# Mutational analysis of a nanobody designed against an Arthrobacter Hpt domain-containing protein

Target, an Hpt domain-containing protein from an unclassified Arthrobacter: MMHRGGQPRLIALGTLLDLSEQMGARTCRQYIGNYLSMWDGRFTRLVQAVEHQDFDAAMDVVLSIKISSHMAGAERLSALASQAQDLVAAYDLAGLRNMVQTIDRCGTETMSFLSASLDVEVSR

Starting nanobody, numbered sequentially along the chain: EVKLVESGGGLVQPGGSLRLSCAASGSTSSILTMGWYRQTPGKQRDLVADIYGGGSIDYGDSVKGRFTISRDNTKNTVYLQMNSLKPEDTAVYYCYGFGRGILFYWGQGTQVTVSS

A model of the two together, with the target as the first chain:
Amino acid sequence: MMHRGGQPRLIALGTLLDLSEQMGARTCRQYIGNYLSMWDGRFTRLVQAVEHQDFDAAMDVVLSIKISSHMAGAERLSALASQAQDLVAAYDLAGLRNMVQTIDRCGTETMSFLSASLDVEVSR
Amino acid sequence: EVKLVESGGGLVQPGGSLRLSCAASGSTSSILTMGWYRQTPGKQRDLVADIYGGGSIDYGDSVKGRFTISRDNTKNTVYLQMNSLKPEDTAVYYCYGFGRGILFYWGQGTQVTVSS
């Protein structure tokens, strides 16, 4: 889903607005906080799956990243995970290794923005 | 607390231009993004444009190329230059801010009407 104007937005603030209106601000912050807290684990699982050429594990974590990112409004990361999904389905190991680096950069930028959006300390 | 005050709406003929302003006051250091939504009665609000603290800008597809958002950091003010206006741009335009705590702040809205 990257046809118009290049890559998707990093964060679709409209998604966050809808979440906040639907579940309340406190619950929305908890959801985003949980999303943030799971990122290191998800990315580590992706790296390990690709390193071990475990395409079943890679598919599981790529879908986890794609769906959870979409629900949190992280549209660029979700779109990259969708591209990674296609690479996993094609058993394209070289493409996956390149995509992992792109996902790392986008994920770092995404989590930095979401951390700043929460009323919590970003770094320790 | 953050307060947003819009100005610049009005009636204009198709093809015309308007410039909207939104001044933020109060706890403005908590604002991460400012921008504009618009809403026609009975429809969902529609993103017009927003500008992030780092300078990144997003536009809604229907206004890209015709509208320009800009910011004056010394005045905590964002501007929306609207050119080549069309009847479908008729709406109430709301300034919004997004800030720490996943909080959204809204102005009162300013009517823009594009009609011959």
């Amino acid at each position: 889903m990257m046809h118009r104007g290049g890559q998707p937005r990093l964060i679709a603030l409209g998604t966050l607005l809808d979440l906040s209106e639907q579940m309340g601000a406190r619950t929305c912050r908890q959801y985003i906080g949980n999303y943030l807290s799971m990122w290191d684990g998800r990315f580590t699982r992706l790296v390990q799956a690709v390193e071990h050429q475990d395409f079943d594990a890679a598919m599981d974590v790529v879908l986890s990243i794609k769906i959870s990112s979409h629900m949190a409004g992280a549209e660029r990361l979700s779109a990259l995970a969708s591209q990674a999904q296609d690479l996993v389905a094609a058993y394209d190991l070289a493409g996956l290794r390149n995509m992992v680096q792109t996902i790392d950069r986008c994920g770092t930028e995404t989590m930095s923005f979401l951390s700043a959006s929460l009323d919590v300390e970003v770094s320790r | 607390e953050v307060k947003l005050v819009e100005s610049g709406g009005g009636l204009v003929q198709p093809g015309g231009s308007l410039r909207l302003s939104c001044a933020a006051s109060g706890s403005t250091s908590s604002i991460l993004t400012m921008g504009w939504y618009r809403q026609t009665p009975g429809k969902q609000r529609d993103l017009v444009a927003d500008i992030y603290g780092g300078g990144s800008i997003d536009y809604g597809d229907s206004v890209k190329g015709r509208f320009t958002i800009s910011r004056d950091n010394t005045k905590n003010t964002v501007y929306l230059q609207m050119n080549s206006l069309k009847p479908e741009d008729t709406a109430v335009y709301y300034c919004y801010g997004f800030g720490r705590g996943i909080l959204f702040y809204w102005g009162q809205g300013t009517q823009v009407t594009v009609s011959s």

All structures and binding effects described here were computed, and none was measured.

## 1. Y52->V + I102->R

Y52->V + I102->R was strongly disfavored by the calculation relative to the starting design. Binder Y52, in CDR2, had lain against target L13 and F113 and hydrogen-bonded to the I11 backbone. Binder I102, in CDR3, had contacted target R29, S117 and L118. The mutant could not be placed reliably, perhaps because valine lacked the ring's reach or arginine brought positive charge near R29.

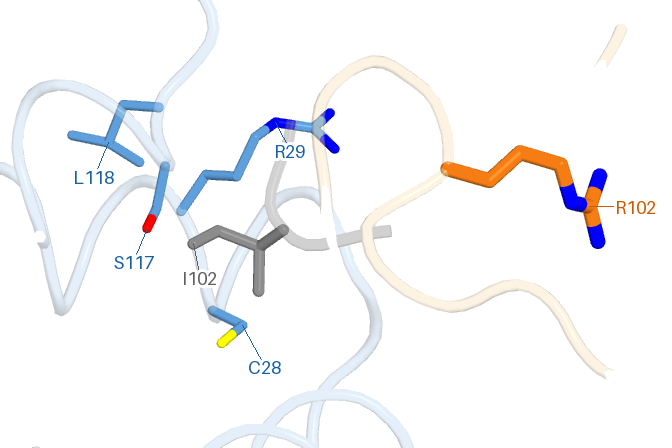
I102->R overlaid on the earlier pose near target R29, S117 and L118, with the old side chain gray, the new one orange and target residues blue. Here and below, any dashes link polar atoms that lie close in one sampled model; the discussion ignores those that don't recur across predictions.

## 2. Y52->K + F104->M

The mutant Y52->K + F104->M was far inferior by the score and had no dependable binding mode. It removed the CDR2 ring beside target L13 and F113, and the CDR3 ring covering target L16 and L17. Flexible chains, one of them charged, were probably poor substitutes on this nonpolar surface.

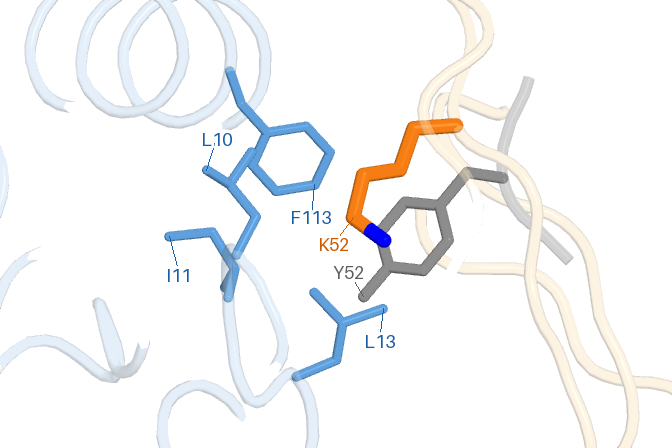
Y52->K beside target I11, L13 and F113.

## 3. Y96->W + G99->D + R100->Y

By the model, Y96->W + G99->D + R100->Y was much less likely to bind. These CDR3 residues had made only glancing contacts: Y96 with target L13, G99 with S117, and R100 with A116, S117 and D119. No reliable complex emerged. The old contacts did not explain so large an effect, although the shift toward negative charge near target D119 may have contributed.

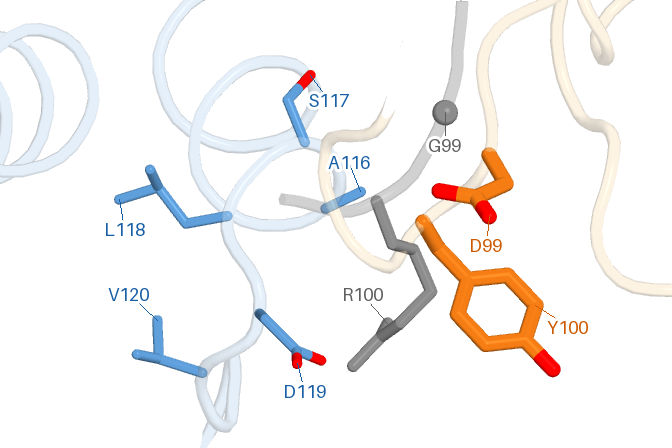
R100->Y and G99->D overlaid on the earlier pose near target A116, S117 and D119.

## 4. T33->D + I102->V

T33->D + I102->V was predicted to destabilize the complex severely, leaving its geometry uncertain. Binder T33, in CDR1, had rested on target L13, an unsuitable neighbor for a carboxylate. Valine also shortened the side chain that had reached target R29 and L118. Either change could have been responsible.

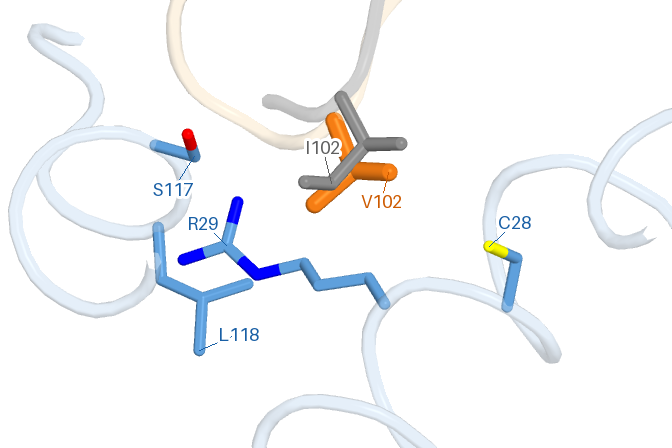
I102->V near target C28, R29, S117 and L118.

## 5. F98->K + G101->E

The calculation heavily disfavored F98->K + G101->E and found no credible pose. Binder F98, in CDR3, had sat among target L13, L16, F113 and S117, where a lysine charge would probably be costly to bury. Binder G101 had formed backbone hydrogen bonds with target R29 and S117, and adding a side chain may have disturbed that close approach.

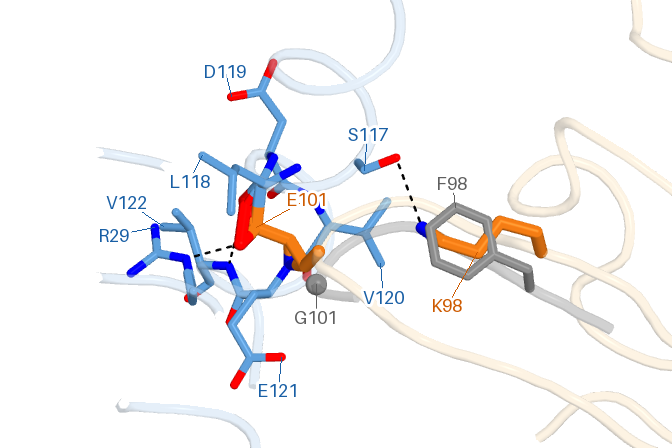
G101->E and F98->K with target R29, S117, L118 and D119.

## 6. T33->L + R100->Y

T33->L + R100->Y scored as far inferior to the starting design, again without a trustworthy pose. Leucine matched the chemistry of target L13 but may have been too bulky in place of threonine. Tyrosine removed the binder's positive charge near target D119. R100->Y had now appeared in two poor mutants, though never alone.

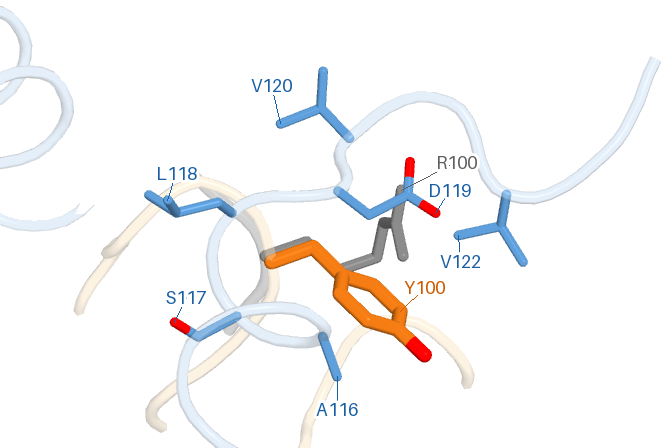
R100->Y near target A116, S117 and D119.

## 7. Y52->F + D58->N

Y52->F + D58->N was superior by the score and became the working design. In CDR2, F52 kept the ring against target L13 and F113 but gave up the hydrogen bond to I11. Binder N58 stayed in contact with target R9 without the former salt bridge. Neither polar interaction was therefore essential in the model, and the ring appeared to be the useful part of residue 52. The lost bonds did not account for the gain, which could not be assigned to either mutation.

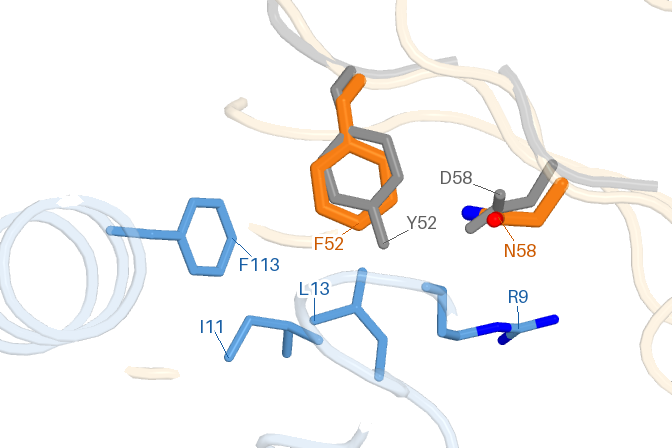
Y52->F and D58->N with target R9, I11, L13 and F113.

## 8. R100->L + G101->P

Compared with the new working design, R100->L + G101->P was much less likely to bind, by the model, and its placement was unresolved. Binder R100 had skimmed target A116, S117, D119 and E121, while the G101 backbone had bonded to R29, S117 and D119. Proline lacks an amide hydrogen and restricts the backbone, so it may have disrupted these bonds. Leucine also removed a charge complementary to the nearby acids.

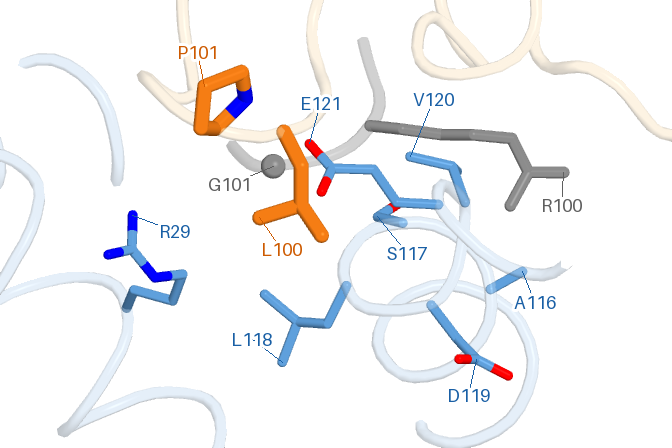
R100->L and G101->P near target R29, S117, D119 and E121.

## 9. T33->F + Y96->I

A large destabilization was predicted for T33->F + Y96->I. Binder F33 kept the contact with target L13 and added F113, I96 grazed L13 and L17, and F104 gained S20. However, binder F52 lost its contact with L13, and G101 lost its backbone bond to D119. The new ring may have competed with F52 for the same patch, so that its extra contact brought no net benefit.

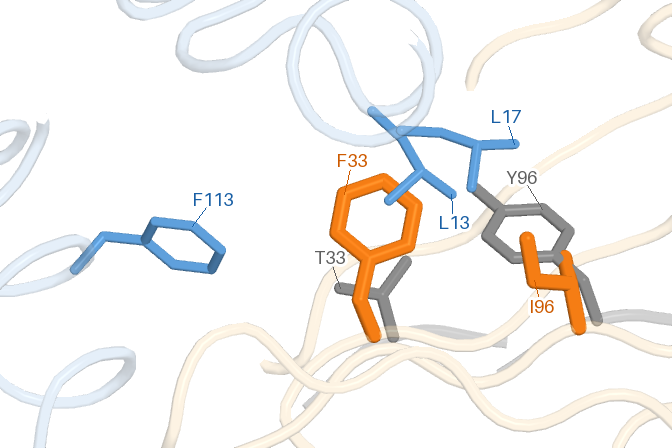
T33->F and Y96->I with target L13, L17 and F113.

## 10. G54->D + G99->A + R100->K

The calculation favored G54->D + G99->A + R100->K, and all three mutations were carried into the working design. Binder K100 settled against target D119, which arginine had only brushed, and A99 retained a light contact with S117. In CDR2, where G54 had lacked a steady partner, D54 placed a negative charge near target E109. A better-seated positive residue at 100 was a plausible source of the gain, but it was not tested separately.

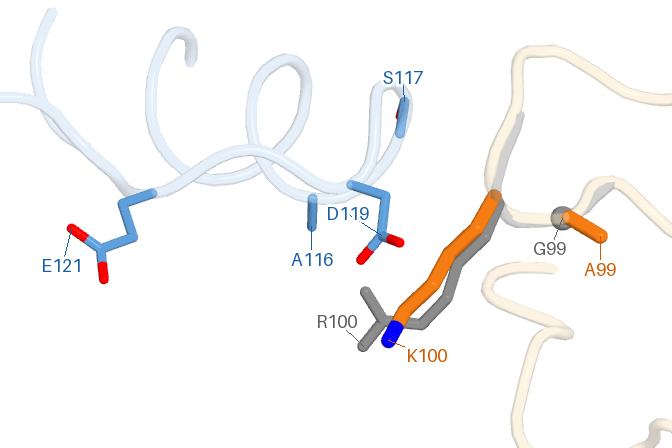
R100->K and G99->A near target A116, S117, D119 and E121.

## 11. S56->A + F98->L

S56->A + F98->L was markedly inferior by the score. Binder residue 56, in CDR2, had no steady target contact before or after. At 98, leucine retained target F113 but lost L13, L16 and S117. This pointed to F98->L as the likelier cause and suggested that a broad ring was needed to span these residues.

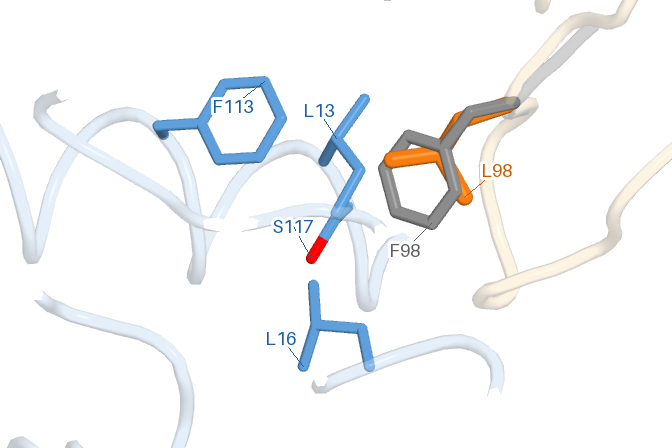
F98->L among target L13, L16, F113 and S117.

## 12. D54->N + Y96->I

D54->N + Y96->I left the score essentially unchanged and was not retained. Binder N54 removed the like-charge pairing and only grazed target E109. Y96 had by now been resting on target L13, whereas I96 merely brushed L17. Binder F52 exchanged L13 for I11, and F104 gained L13 and S20. Unless the effects canceled, neither position mattered greatly, which implicated T33->F in the result of mutant 9.

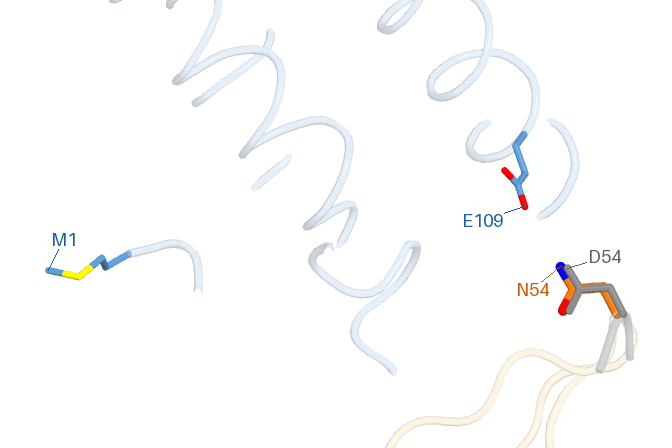
D54->N near target M1 and E109.

## 13. D54->N + S56->V + F104->T

The model rated D54->N + S56->V + F104->T far less likely to bind. Binder N54 and V56 made no steady target contacts. T104 kept target L17 but lost L16, and new contacts from binder Y37 and Y96 to L17 did not compensate. Since D54->N had been tolerated in mutant 12, loss of the F104 ring was the most plausible cause.

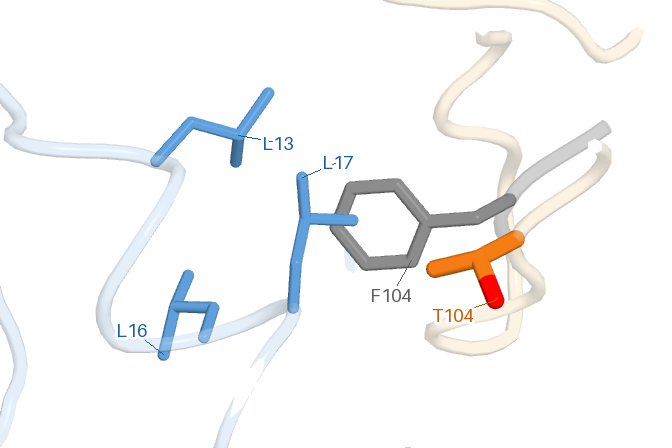
F104->T beside target L13, L16 and L17.

## 14. Y96->R + G101->S + I102->V

Y96->R + G101->S + I102->V was sharply disfavored, and no convincing complex was obtained. Arginine put a charge where binder Y96 had met target L13. Serine replaced the glycine bonded to target R29 and S117, and valine trimmed the side chain that had touched C28, R29, S117 and L118. Even these modest changes at 101 and 102 may have been too much, although R96 confounded that reading.

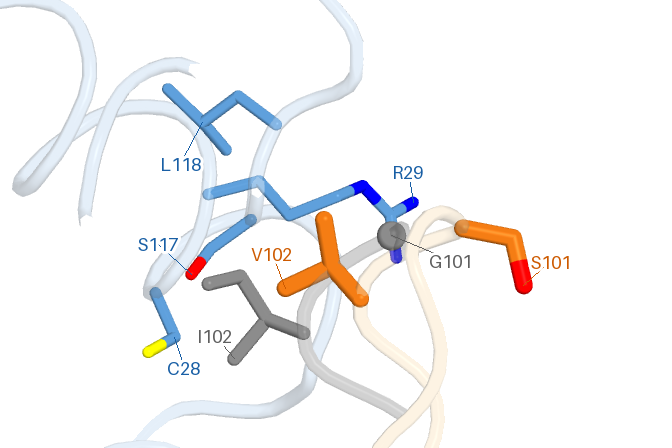
I102->V and G101->S overlaid on the earlier pose near target C28, R29, S117 and L118.

## 15. L32->E + I102->F

L32->E + I102->F was predicted to destabilize the complex substantially. In CDR1, L32 had contacted target S117, whereas E32 lay against the nonpolar F113. Binder F102 kept the backbone bond to S117 and reached L16 and I32, but lost C28, while binder F98 lost L16. The larger ring may have displaced F98, or the glutamate may have been poorly accommodated.

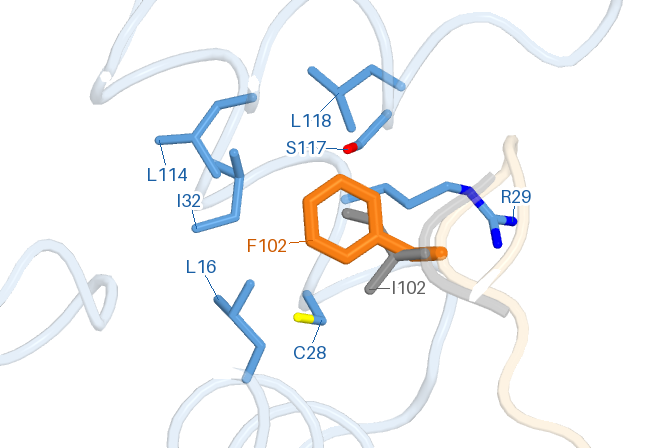
I102->F among target L16, C28, R29, I32, S117 and L118.

## 16. T33->A + Y96->L

By the model, T33->A + Y96->L was more likely to bind, and it became the working design. Both positions drew back from target L13: A33 touched it only lightly, and L96 had no steady target contact. Their neighbors gained contacts, binder D50 with target L13, F52 with I11 and L32 with F113. The smaller side chains may together have let the surrounding residues seat more closely.

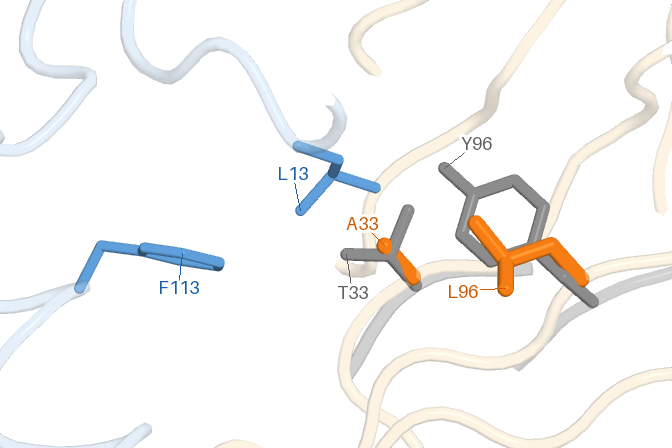
T33->A and Y96->L with target L13 and F113.

## 17. A33->S + F104->R

A33->S + F104->R proved far inferior by the score. Binder S33 brushed target L13 as alanine had. R104 kept target L17 and formed a salt bridge with E21, but lost L16 and S20. Although binder L32 gained A116 and F98 gained L17, framework R45 lost its contact with L17 and its salt bridges to D18 and E21. The new arginine apparently competed with R45 while leaving L16 less well covered.

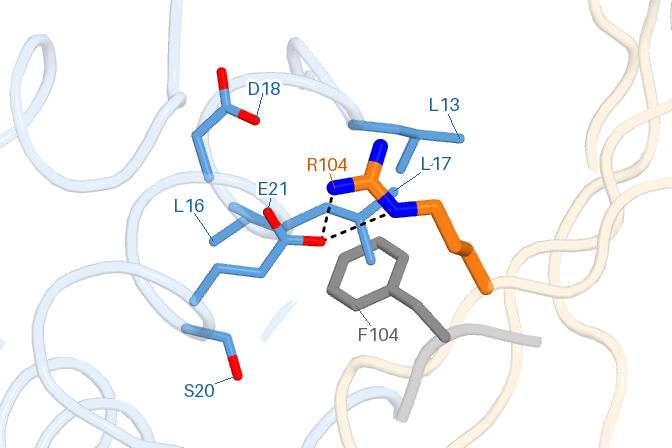
F104->R near target L16, L17, D18, S20 and E21.

## Final design and target preferences

Mutant 16 was the best design overall, far superior to the start by the score and with a confidently predicted interface. It carried T33->A + Y52->F + G54->D + D58->N + Y96->L + G99->A + R100->K.

Final nanobody: EVKLVESGGGLVQPGGSLRLSCAASGSTSSILAMGWYRQTPGKQRDLVADIFGDGSINYGDSVKGRFTISRDNTKNTVYLQMNSLKPEDTAVYYCLGFAKGILFYWGQGTQVTVSS

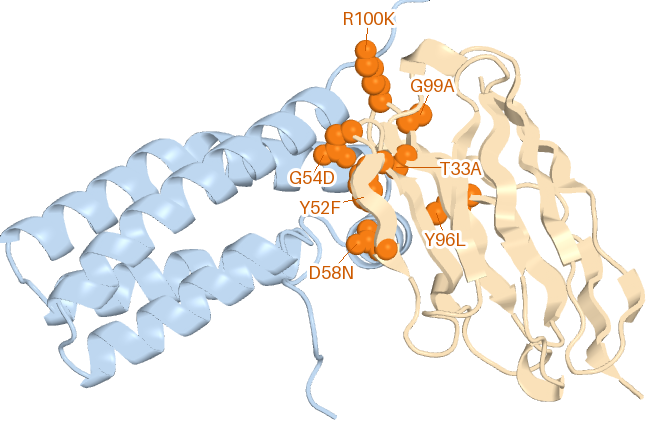
The final complex, with the target pale blue, the binder pale orange and side chains that differ from the start as orange spheres.

Because every mutant combined several changes, the preferences at single positions were inferences. The predictions favored aromatic coverage of the target's nonpolar surface: binder F52 over I11, L13 and F113, F98 across L13, L16, F113 and S117, and F104 over L16, L17 and S20. Binder L32 and W106 extended this coverage. Glycine at 101 and isoleucine at 102 were preferred, with backbone bonds to target S117 and the isoleucine side chain against C28, R29, I32 and L118.

Around that core, the predictions favored alanine at binder 33, leucine at 96, lysine at 100 beside target D119, and an undisturbed R45 paired with target D18 and E21. The hydroxyl at 52 and the charge at 58 appeared dispensable. The changes to avoid, by the model, were replacing the rings at 52, 98 or 104 with nonaromatic side chains, adding bulk at 33, altering G101 or I102, and placing charges against the nonpolar patch.